# Editing a minibinder against a DUF559 domain-containing protein

The target is a DUF559 domain-containing protein from Arthrobacter.

Target sequence: MRLILARTKLGEPVLNHVIRNSWGQPAVWPDAAYPEHRLALQYDGGHHSDPVQAARDRKRQEVTERLGWTELRIFKDDLDGDKPFVVEKVRATLQGLLRRQASGTWGSAP

Starting binder: MSEEERAARRARLAREYRREIEEALRALRENPGDIQALVSLLLGLAGLYEVTGDFAEVERYLDRLEEIYRAARQ

All structures and binding effects here are computed predictions, not measurements.

## Helix 2 and its neighbours

With L38H included, the binder is predicted to fall far behind the starting design, our template. Leu38, in binder helix 2, lies against target Val90, while the histidine variant has no reliable docked position. A polar ring probably suits this greasy spot poorly.

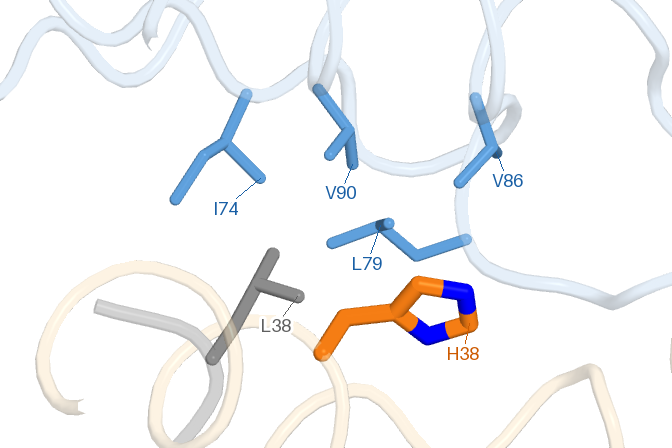
L38H near target Ile74, Leu79, Val86 and Val90, with the old side chain gray, the new one orange and target residues blue. Here and below, any dashes link polar atoms that lie close in one sampled model; the text follows the consensus of the predictions, so the two can differ.

The Q36R/E50I variant, modelled with the target, seems no different as a binder, so the template stays. In helix 2, Gln36 only grazes the target, whereas Arg36 hydrogen-bonds to the backbone of target Leu10 and Gly11. Ile50 trades Glu50's salt bridge with target Arg2 for contact with target Met1, Leu98, Gln101 and Trp106. The binder shifts, and gains and losses may cancel.

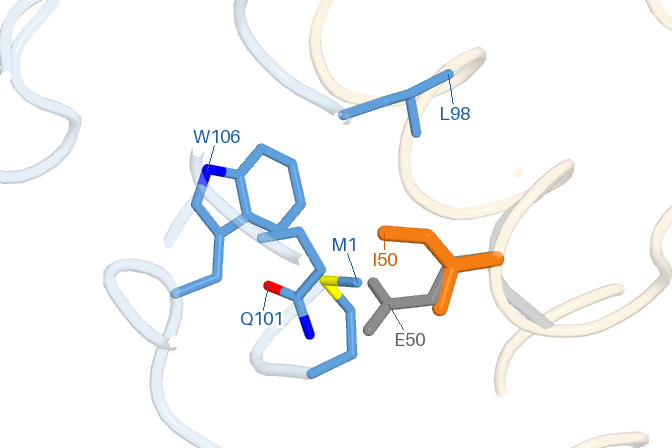
E50I with target Met1, Leu98, Gln101 and Trp106, the old binder overlaid on the new pose.

As for I35K/E50Q, predicted binding ends up far worse. Ile35, in helix 2, normally covers target Ile74 and Leu79, and the variant finds no convincing placement. Burying lysine's charge could be costly, but Gln50 also cannot form the salt bridge, so neither edit can be singled out.

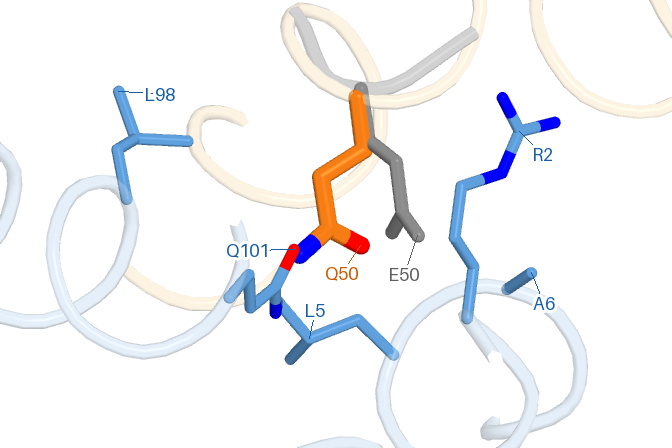
E50Q overlaid on the earlier pose, near target Arg2, Leu5, Ala6, Leu98 and Gln101.

With L62Y, the binder is expected to underperform the template badly. Leu62, in helix 3, rests against target Arg91, whose long stalk offers nonpolar surface. Tyrosine leaves the docking uncertain, perhaps because its ring is too large.

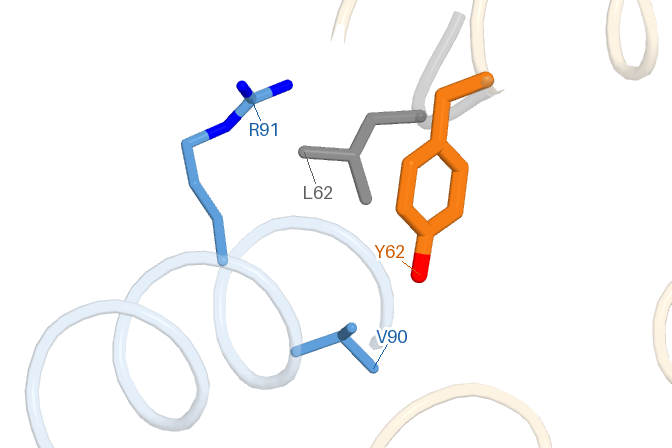
L62Y overlaid on the earlier pose, beside target Val90 and Arg91.

In the model, G44R/E50F looks like a much weaker binder, with no dependable pose. Gly44, in helix 2, has no consistent target contact, so arginine might crowd the binder's own fold. Phe50 also forfeits the salt bridge, and the two effects cannot be separated.

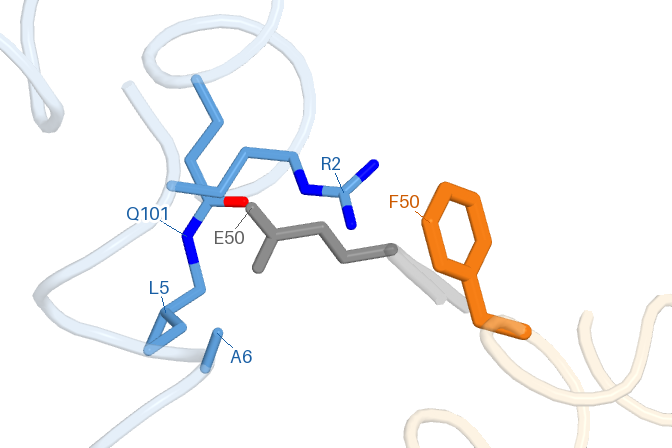
E50F overlaid on the earlier pose, near target Arg2, Leu5, Ala6 and Gln101.

L42V leaves predicted binding about where it was. Leu42, midway along helix 2, meets the target's helical Thr93, Leu94 and Leu97. As the binder shifts, valine keeps the first two and touches target Val90 in place of Leu97. A smaller aliphatic residue apparently serves too.

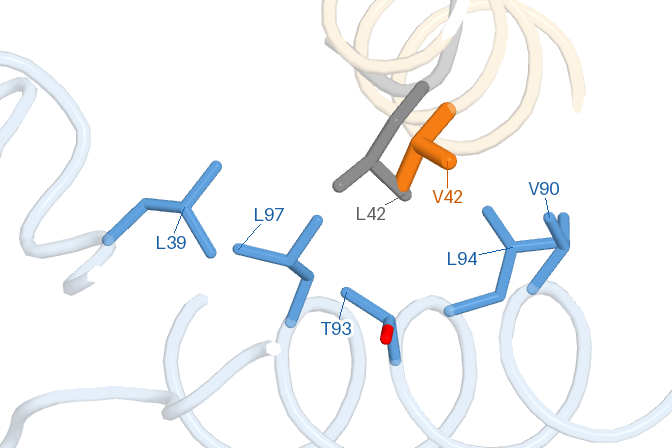
L42V among target Leu39, Val90, Thr93, Leu94 and Leu97.

With L42D, the binder is predicted to trail the template, and its placement becomes unclear. Aspartate would face the same largely hydrophobic patch, probably shedding water without finding a charged partner.

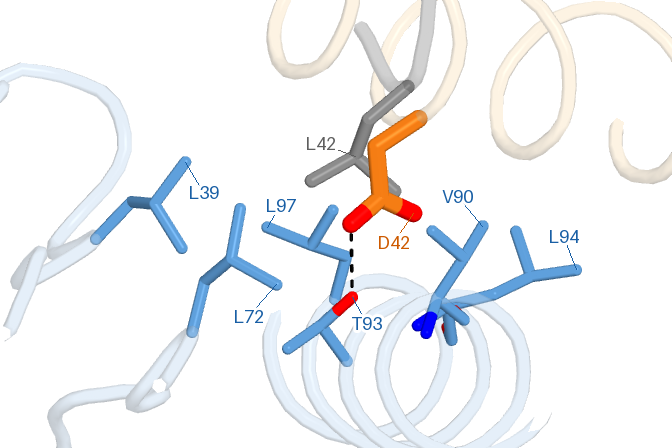
L42D among target Leu39, Leu72, Val90, Thr93, Leu94 and Leu97.

## Helix 1 and the following loop

The modelled E20Q variant appears to bind much like the template. Glu20, in helix 1, skims target Leu10, and neutral glutamine sits more fully against it. Neither the charge nor the closer contact seems to matter much.

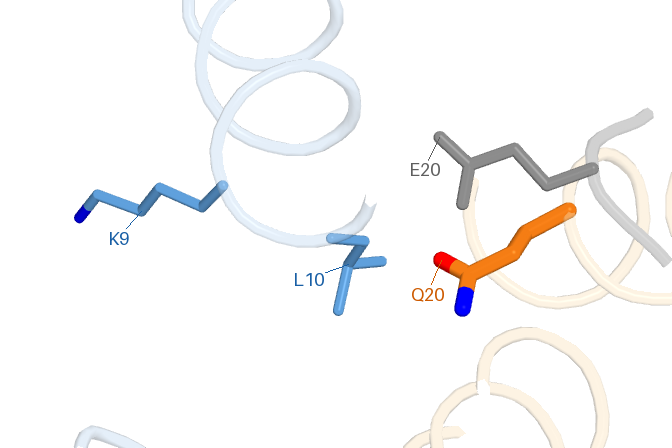
E20Q beside target Lys9 and Leu10.

As for P32A, computed binding is again about the same. Proline and alanine both just brush target Leu79 from this binder loop. Binder Arg73 loses its packing against target Asp82 at no evident cost, and the starting design remains the template.

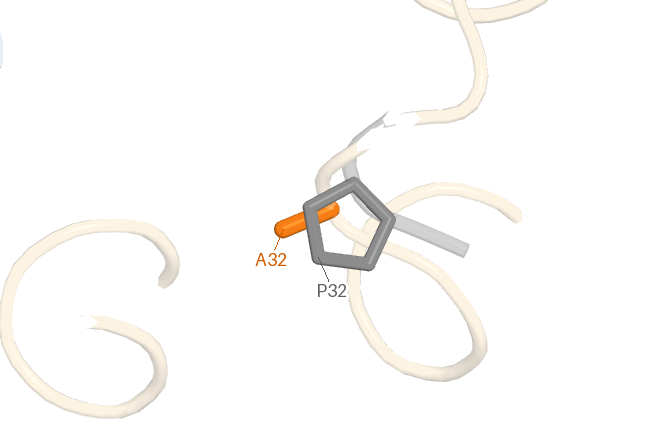
P32A, with no target residue close enough to be drawn.

## Helices 2 and 3 against the target's hydrophobic face

With A46K, the binder is predicted to outbind the template by a wide margin. Ala46, in helix 2, scarcely reaches target Leu94 and Leu98, whereas lysine lies against target Leu97. Its long carbon chain plausibly covers hydrophobic surface while leaving the charged tip exposed. Binder Glu20 also gains a hydrogen bond to the backbone of target Lys9. This variant becomes the template.

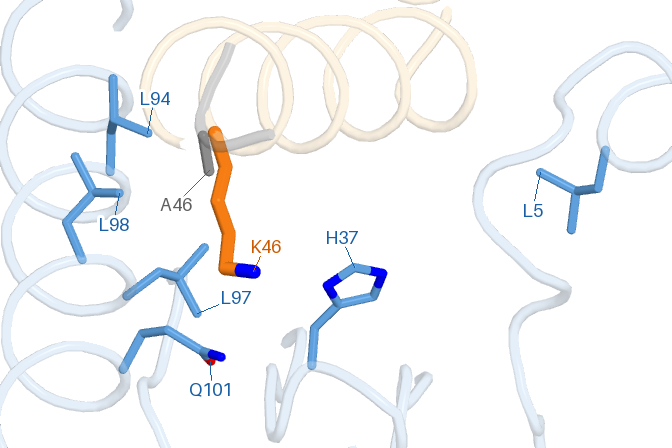
A46K near target Leu5, His37, Leu94, Leu97, Leu98 and Gln101.

The L38W variant models as a much weaker binder. Tryptophan touches target Val86 and Val90, as leucine does in this template, but the binder moves, Leu42 leaves target Leu97 and Glu20's new hydrogen bond disappears. Together with histidine, this suggests that rings fit poorly here, whatever their polarity.

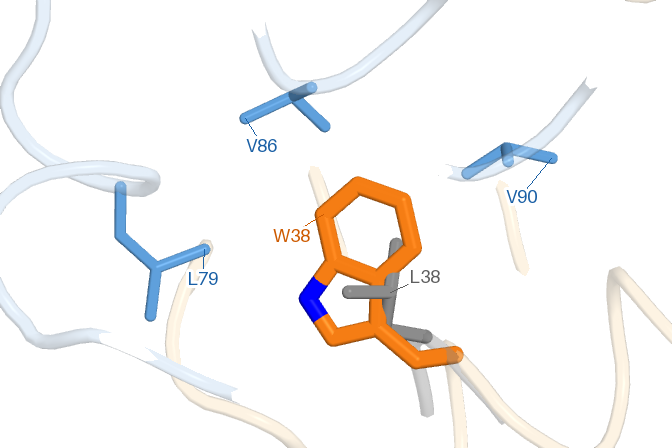
L38W beside target Leu79, Val86 and Val90.

L43M ends up with worse predicted binding. Leu43, in helix 2, contacts target Leu10, Tyr34 and His37. Methionine misses Tyr34, and Glu20's hydrogen bond is lost too. Branched leucine may fill this space better than a slender, flexible chain.

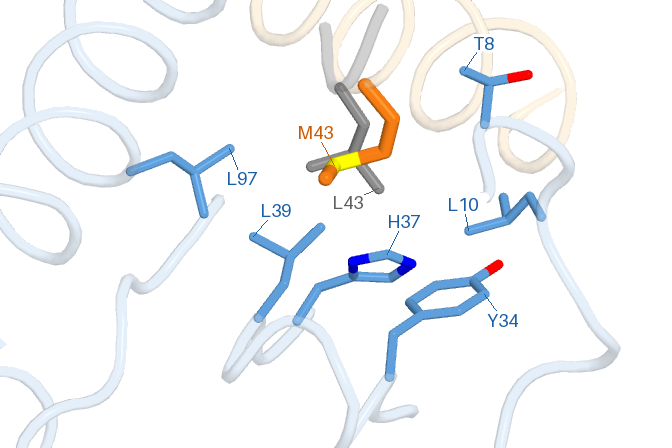
L43M among target Thr8, Leu10, Tyr34, His37, Leu39 and Leu97.

With S40A/F55W, the binder is expected to outperform the template. In helix 2, Ala40 settles against target Leu10, which Ser40 only skims. In helix 3, Trp55 reaches target Leu94 and Gln95, where Phe55 has no lasting contact. Either a lost hydroxyl or a larger ring could improve nonpolar contact, and the trial cannot apportion credit. Glu20's hydrogen bond and Ile35's contact with target Leu79 vanish, so neither seems essential. Both edits join A46K in the template.

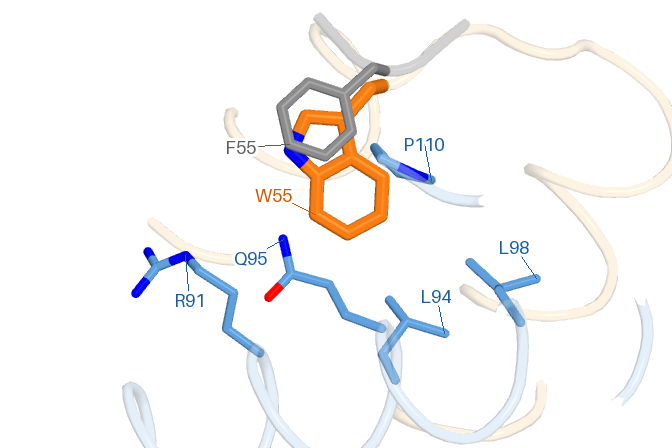
F55W near target Arg91, Leu94, Gln95, Leu98 and Pro110.

The modelled L42F variant seems a far weaker binder. Phenylalanine keeps target Thr93 and Leu94, adds Thr70 and Leu97, and gives up Val90. Binder Gln36 and Val39 gain contacts, but Leu38 leaves target Val90, Glu20 leaves target Leu10, and Lys46 loses a hydrogen bond it makes to target His37 in this template. The ring probably disturbs its neighbours in a site better suited to leucine or valine.

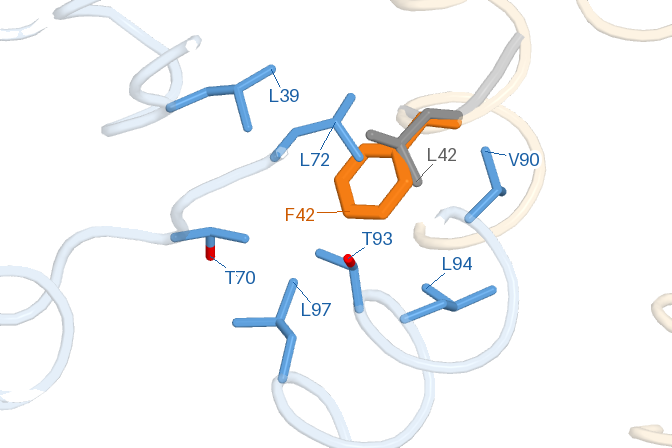
L42F among target Leu39, Thr70, Leu72, Val90, Thr93, Leu94 and Leu97.

As for I35V, predicted binding holds about level, and the template stays. Ile35 now rests on target Tyr43, as does valine, while binder Leu43 picks up target Leu10 and Tyr34. The extra carbon seems dispensable.

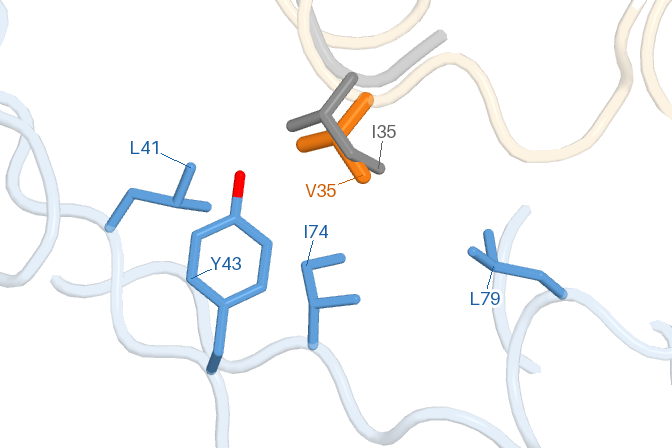
I35V near target Leu41, Tyr43, Ile74 and Leu79.

With L45R, the binder is predicted to lag far behind the template and has no trustworthy pose. Leu45, in helix 2, only lightly touches target Leu94 here, so lost contact hardly explains this. Arginine may bury a charge or upset the binder's own core.

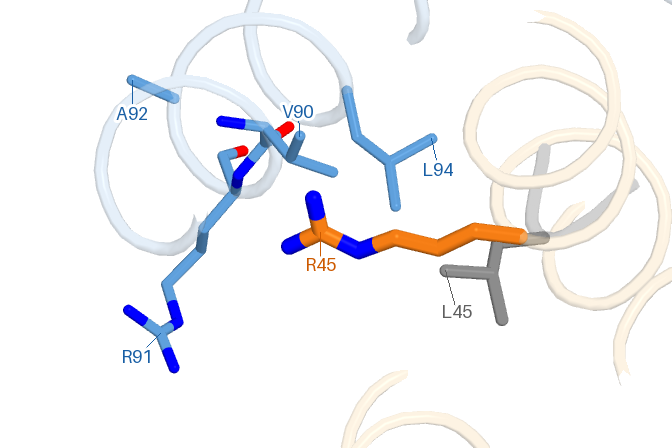
L45R overlaid on the earlier pose, near target Val90, Arg91, Ala92 and Leu94.

## Beside the target's N-terminal loop

In the modelled complex, Q36T seems no different from the template and is not kept. Gln36 grazes target Gly11, Glu12 and Pro13, while threonine nestles against target Arg7 and Gly11. As with the earlier arginine variant, new contacts with this loop bring no apparent gain.

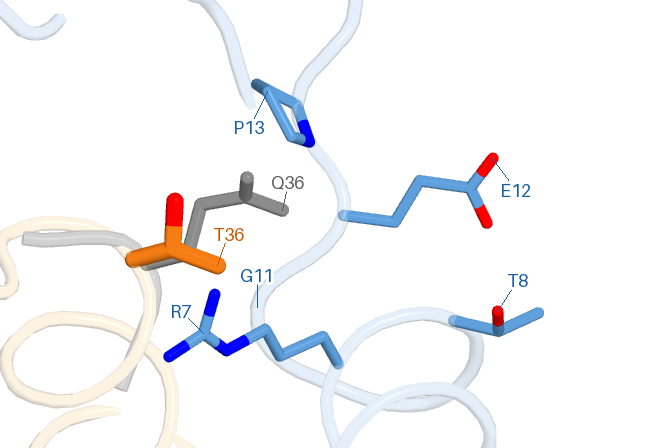
Q36T beside target Arg7, Thr8, Gly11, Glu12 and Pro13.

## What this target wants from a binder

The best design carries S40A/A46K/F55W and is predicted to bind far better than the start.

Final binder: MSEEERAARRARLAREYRREIEEALRALRENPGDIQALVALLLGLKGLYEVTGDWAEVERYLDRLEEIYRAARQ

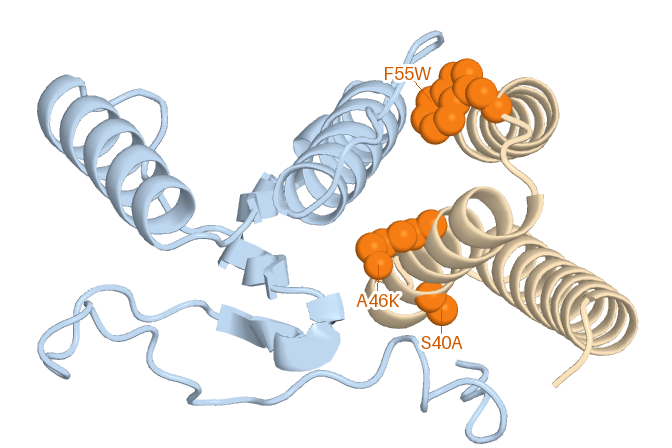
The final complex, with the target pale blue, the binder pale orange and side chains that differ from the start as orange spheres.

The predictions favor a mostly aliphatic face on binder helix 2: Leu38 against target Val90, leucine or valine at 42 against target Thr93 and Leu94, Leu43 against target His37, and isoleucine or valine at 35 against target Tyr43.

They also favor side chains that reach further along the target helix. Lys46 is the clearest case, finally lying on target Leu94 and Leu97 and hydrogen-bonding to target His37 and Gln101. Trp55 on target Leu94 and Gln95 and Ala40 on target Leu10 are supported as a pair.

Binder Leu62 is worth keeping against target Arg91. The final model also has binder Tyr49, Leu65 and Tyr69 on hydrophobic target surface, and salt bridges from binder Glu59 to target Arg91 and binder Arg73 to target Asp82, though these binder positions are untested.

The predictions argue against rings at binder positions 38, 42 and 62, aspartate at 42, methionine at 43 and arginine at 45, and less certainly against lysine at 35 and arginine at 44. Positions 20, 32 and 36 tolerate the edits tried but offer little predicted gain.